User: The target is the TrmE-type G domain of the tRNA modification GTPase MnmE from Xylella fastidiosa.

Target sequence: GLYTVLVGPPNVGKSSLLNALIGSDRAIVTDVPGTTRDTLRESVHFHGLEFVLVDTAGLREEGDAIEREGMRRTLNELQRADLALVVLDACDPQIGSLALADALTSVPRVLWIHNKLDLLTEPPSALDTDVIPVSAMTGAGLETLKTRLRTLLL

Starting minibinder: NSLSPERREEIRRELRAKYAELKAKYGPEELVEFYLVLWLKELVPGENLEAAYQVFREVMAEIMAQ

A model of the two together, with the target as the first chain:
């Protein structure tokens, strides 16, 4: 299976999106051993994928030694990832960290997920095939995301 | 504050018909689903939105499985 890292800024709905993916396909959720207090990890199996959820809520590029260590741990997870799912807010789809943006360039496959589609007042771009707009709230875009994930396993 | 079984079935029929219309009009799935959710909100004003979204998720899973 693919070692998949789910990453993004705080409050973009990463956990809600993961729960929506699990609930739709009845995947089994298991905790990931070895989780540090600076990152949240949940191991989820979905059609041969193993998801590790990495929450960047407590991580800043600037800050004390603890915050910088948390950022280093997150970047290390990305360096080991087969696939990164980058979850951004559809209303403000900015990654917000140069270090994370740089680390993503080393990941073999990256899918960009713009969550909270239900809050947009303008339609999403139809021509950007690297971006999957979704709403964990309504379920919009989830089947497209699942299809893309299944395709990556082939 | 849930939706009745009859109302759920009505919403399912309406969603499928509207999906087909929007798919023919727009094509790209992300546009179709964006407009479909907007239309669904107008179909169920003042009703249980979470229940309507559950119906939406079920219908989309069925459509994409075909």
């Amino acid at each position: 299976g693919l070692y998949t890292v789910l990453v993004g800024p705080p409050n973009v709905g990463k956990s809600s999106l993961l729960n929506a993916l699990i609930g739709s396909d009845r995947a089994i959720v298991t905790d990931v051993p070895g989780t540090t207090r600076d990152t949240l990890r949940e191991s989820v199996h979905f059609h041969g994928l193993e998801f590790v959820l990495v929450d960047t809520a407590g991580l800043r590029e600037e800050g004390d030694a603890i915050e910088r260590e948390g950022m280093r741990r997150t970047l290390n997870e990305l360096q080991r990832a087969d696939l990164a799912l980058v979850v951004l807010d559809a209303c403000d789809p900015q990654i917000g960290s140069l270090a994370l943006a740089d680390a993503l360039t080393s990941v073999p496959r990256v899918l960009w997920i713009h969550n909270k589609l239900d809050l947009l007042t303008e339609p999403p771009s139809a021509l950007d095939t690297d971006v999957i707009p979704v709403s964990a709230m309504t379920g919009a875009g989830l089947e497209t995301l699942k299809t893309r994930l299944r395709t990556l396993l082939l | 504050n849930s939706l009745s079984p009859e109302r759920r079935e009505e919403i399912r029929r309406e969603l499928r018909a509207k999906y087909a219309e929007l798919k023919a009009k727009y094509g790209p799935e992300e546009l179709v689903e964006f407009y479909l959710v907007l239309w669904l909100k107008e179909l169920v004003p003042g009703e249980n939105l979470e229940a309507a979204y559950q119906v939406f998720r079920e219908v989309m899973a069925e459509i994409m499985a075909q």

All structures and binding effects discussed here are computed predictions rather than measurements. What does L31A do in the first round?

Expert: The predicted effect is slightly positive, so this design becomes the incumbent, the best so far. In binder helix 2, L31 rests against target A126, whereas A31 only grazes target P123. Binder P28 also loses its contact with A126, so the contacts do not explain the gain.

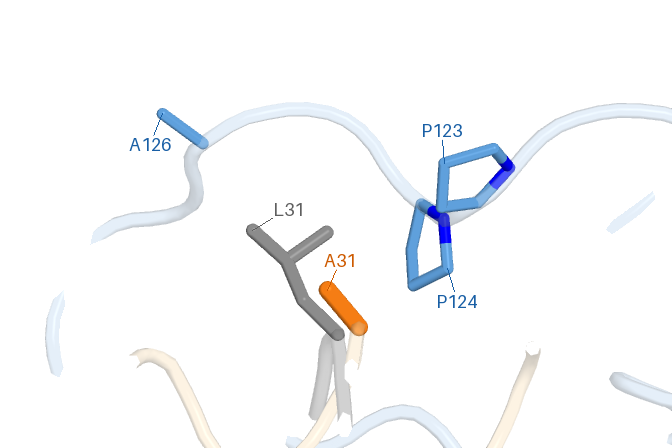
L31A, with the old side chain gray, the new one orange, and target P123, P124 and A126 blue. The close-ups each come from a single predicted structure, whose polar contacts are dashed; some don't hold up in repeat predictions, and the text doesn't count them.

User: What about A31W together with E33W?

Expert: The pair is predicted to destabilize the complex greatly, and the incumbent stays. Binder E33, in helix 2, hydrogen-bonds to the backbone of target G141, while A31 is barely in contact. With both tryptophans, the binder cannot be placed reliably. Added bulk or the loss of that bond could be responsible.

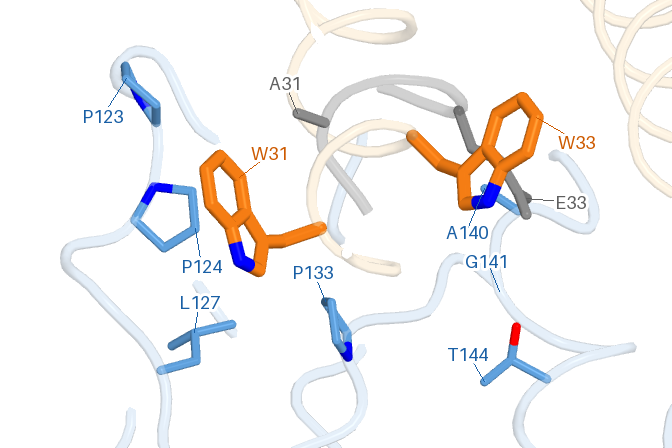
A31W and E33W, shown with target P123, P124, P133, A140 and G141.

User: How do E29Q and F34W fare?

Expert: They are predicted to stabilize the complex, and both are kept. In helix 2, binder F34 lies against the target loop residues L120, E122, P123 and P124. W34 retains these, adds target L117 and T121, and hydrogen-bonds to the L120 backbone. Binder E33 also gains contact with target A140, while binder position 29 just brushes target T144 before and after. The larger indole ring, with its NH donor, is the likelier cause, though this round does not separate the substitutions.

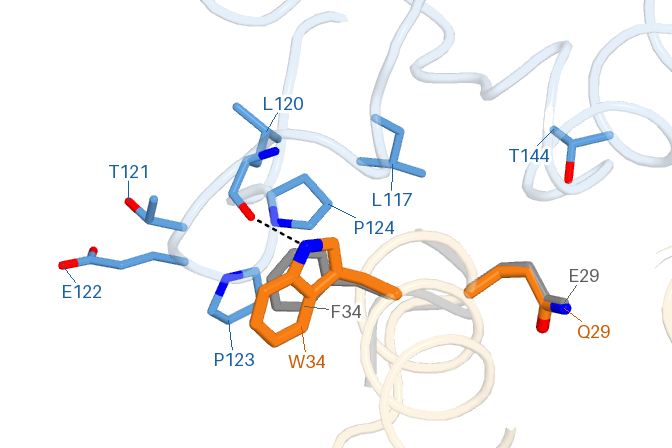
E29Q and F34W, with target L117, L120 through P124, and T144.

User: What happens with A31L on this incumbent?

Expert: Its predicted effect is slightly negative, so A31 stays. Alanine skims target P123 and P124, while leucine settles against P124. However, binder W34 loses both its packing and its hydrogen bond with target L120, and binder A61 loses target E143. The larger side chain may shift how the binder sits, consistent with the first round's mild preference for alanine.

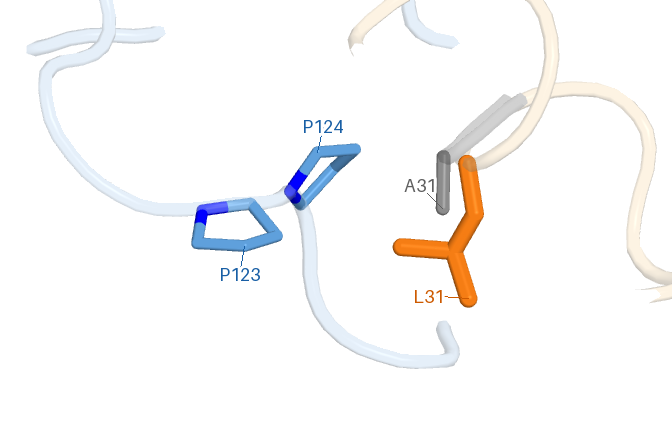
A31L beside target P123 and P124.

User: And E33I with W34M?

Expert: The predicted effect is strongly negative, and neither is kept. Binder E33 and W34 bond to the backbone of target G141 and L120, respectively. Isoleucine and methionine cannot reproduce those bonds, which may be why no dependable binding arrangement emerges.

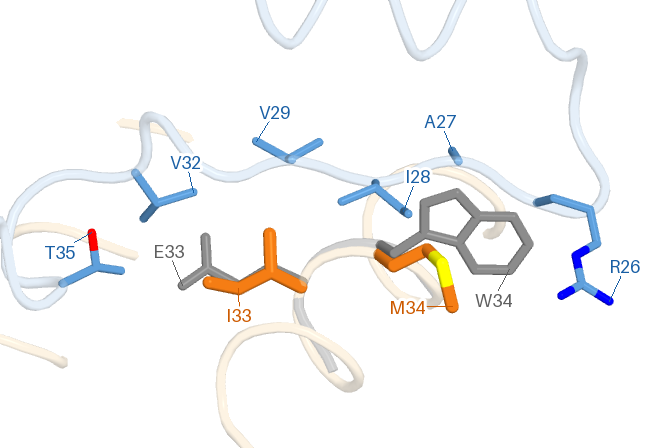
E33I and W34M, with the old binder overlaid on the new pose and target R26 through V29, V32 and T35 drawn.

User: What do E30D and L38K do?

Expert: Together they are predicted to stabilize the complex, giving a new incumbent. Both lie in binder helix 2. The shorter D30 touches target P124 and P133 just as E30 does, and neither L38 nor K38 contacts the target consistently. Binder P28 regains target A126, perhaps reflecting a better fit, but neither substitution can be credited alone.

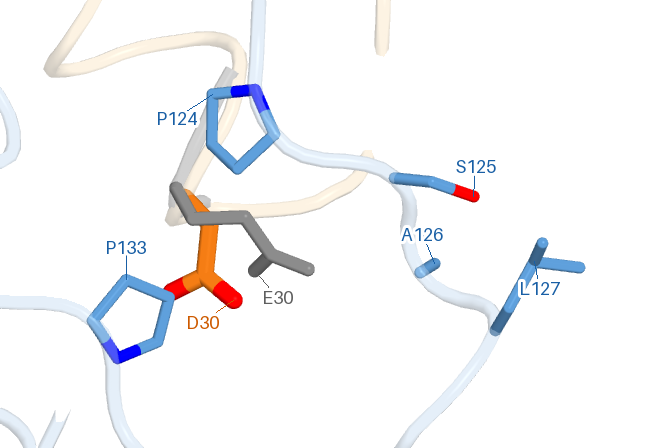
E30D, with target P124 through L127 and P133.

User: What about W34M by itself?

Expert: It is predicted to destabilize the complex severely, so W34 remains. Methionine still meets target L120 through P123 but gives up L117, P124 and the backbone hydrogen bond. Binder P28, D30 and F56 also lose target A126, P124 and G139, respectively. Binder A31 gains packing against target P123, and binder K38 bonds to the backbone of target T121, without compensating. This suggests that the loop favors a broad, rigid ring with a hydrogen-bond donor over a flexible hydrophobic chain.

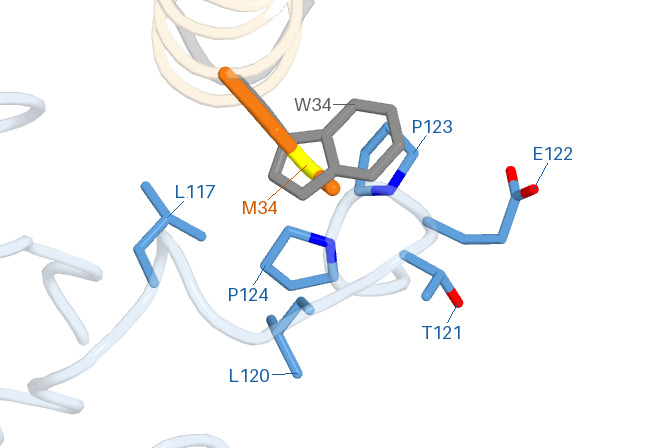
W34M, with target L117 and L120 through P124.

User: How does P28N combined with E33A turn out?

Expert: A large negative effect is predicted, leaving the incumbent in place. In a binder loop, N28 preserves proline's contact with target A126 and adds a hydrogen bond to the backbone of target P124. Binder A33 scarcely reaches target A140 and G141, losing glutamate's packing and hydrogen bond, and binder F56 loses target G139. Shortening E33 plausibly does the damage, although removing the rigid proline could contribute.

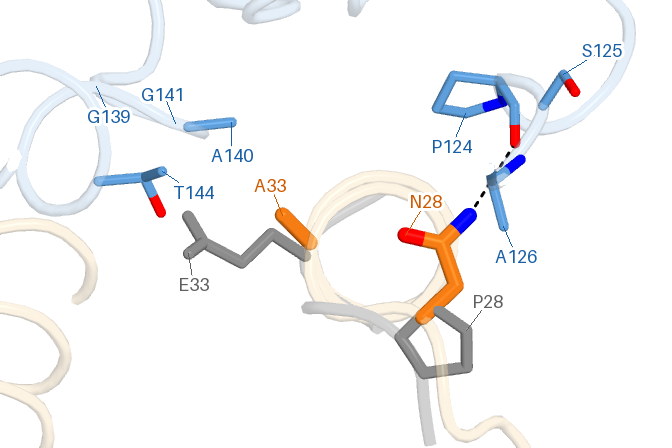
P28N and E33A, with target P124 through A126 and G139 through G141.

User: What does A61S change?

Expert: The predicted effect is about neutral, and A61 is retained. Either small side chain in binder helix 3 sits against target E143, so the hydroxyl appears to add little. Binder P28 loses target A126 at no evident cost.

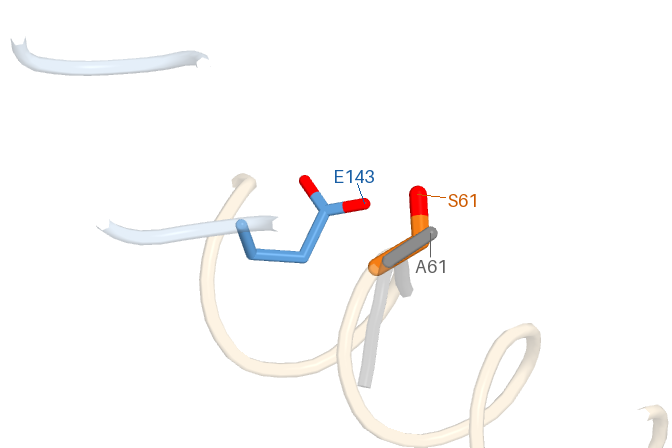
A61S beside target E143.

User: What about E33A with R57Y?

Expert: This round is predicted to destabilize the complex greatly, so the incumbent holds. Binder R57, in helix 3, hydrogen-bonds to the backbone of target M137 and lies against target G139, on the same loop that binder E33 engages. The variant has no trustworthy placement, possibly because both polar attachments to that loop are replaced.

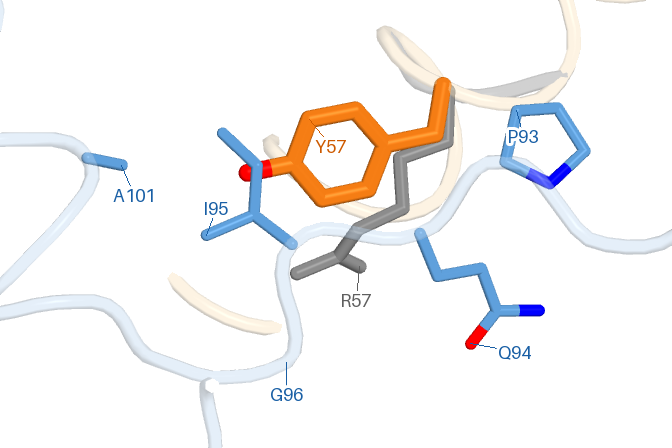
R57Y, with the old binder overlaid on the new pose and target P93 through G96 and A101 drawn.

User: And E33S with R57Y?

Expert: The predicted effect is again strongly negative, and both are discarded. The binder's position is too uncertain to assign new contacts. Serine can hydrogen-bond but may be too short to reach target G141 as glutamate does. Because this round and the previous one share R57Y, the tyrosine could also explain both results.

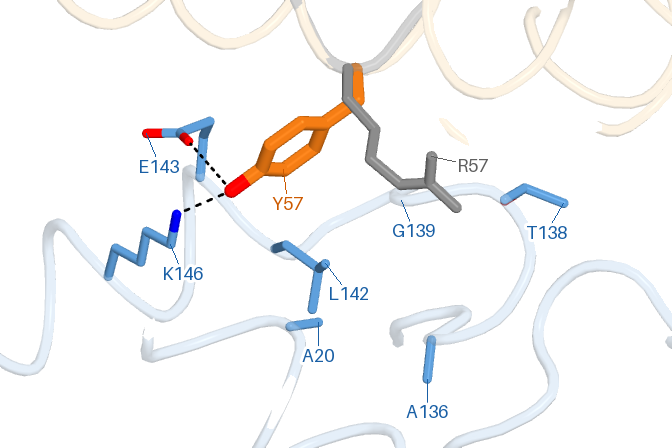
R57Y, shown with target A136, T138, G139, L142 and E143.

User: How do Y19H and N48L fare?

Expert: Predicted stability is essentially unchanged, and neither is carried forward. Binder position 19, in helix 1, and position 48, in a loop, make no persistent target contact before or after. Binder P28 loses target A126 and binder F56 loses target G139, suggesting that those contacts are dispensable.

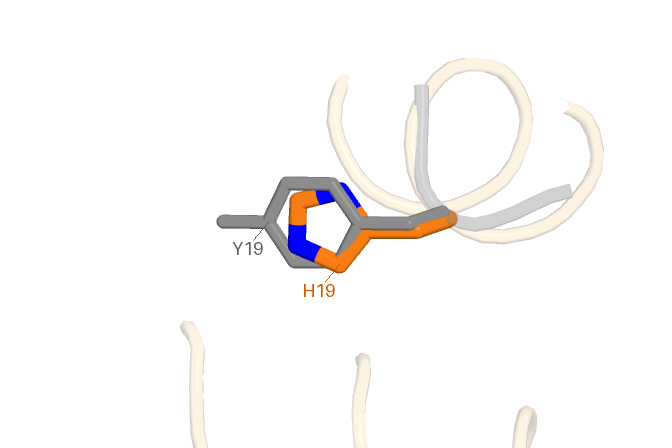
Y19H, with no target residue close enough to be drawn.

User: What happens with M60Y?

Expert: It is predicted to destabilize the complex sharply, so M60 stays. This methionine in binder helix 3 only brushes target E143, yet tyrosine leaves no reliable bound arrangement. That faint contact does not explain the loss. The ring might crowd the interface or disturb the binder's own packing.

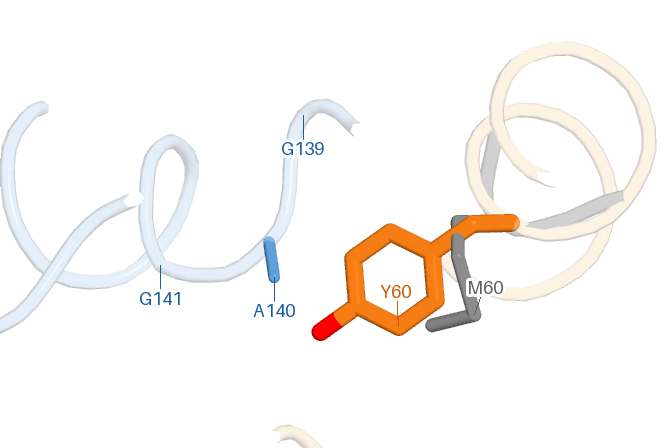
M60Y, with the old binder overlaid on the new pose and target G139, A140 and G141 drawn.

User: What about W34F with M60H?

Expert: Their predicted effect is strongly negative, and the incumbent is unchanged. Binder W34 spans target L117 and L120 through P124, and binder M60 grazes target E143, but the variant cannot be positioned with confidence. Phenylalanine lacks the donor for the L120 bond. Still, earlier designs form an interface with F34, so a ring at position 60 may share the blame.

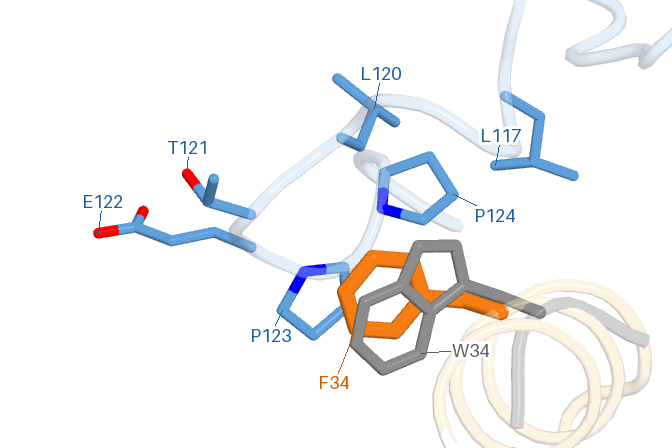
W34F, with target L117 and L120 through P124.

User: Which design is best overall?

Expert: The incumbent from the sixth round, carrying E29Q, E30D, L31A, F34W and L38K. Relative to the start, its predicted effect is strongly positive, and its interface is modelled with confidence.

Final sequence: NSLSPERREEIRRELRAKYAELKAKYGPQDAVEWYLVKWLKELVPGENLEAAYQVFREVMAEIMAQ

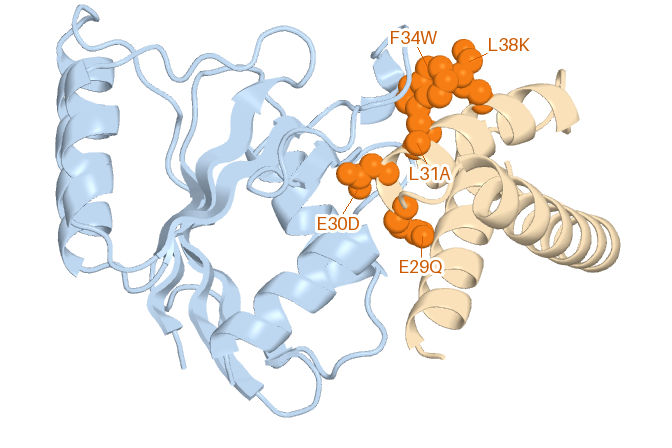
The whole final complex, with the target pale blue, the binder pale orange, and side chains that differ from the start as orange spheres.

User: What does this target want from a binder?

Expert: The predictions favor side chains that cover two target loops and hydrogen-bond to their backbone. On the target's L120 to P124 stretch, the clearest preference is for binder W34, a broad aromatic with a donor, flanked by binder D30 and Y35. On the target's M137 to G141 stretch, the long polar side chains of binder E33 and R57 appear favored, although neither is changed alone. Binder V37, Y53 and F56 add hydrophobic packing there, and binder A61 and M64 meet target E143. Of these, only A61 is varied, and it tolerates serine.

The predictions also mildly favor alanine over leucine at binder position 31, and favor D30 and K38 as a pair. They argue against methionine at 34, rings in place of M60, and combinations that give up the backbone hydrogen bonds made by E33 or R57.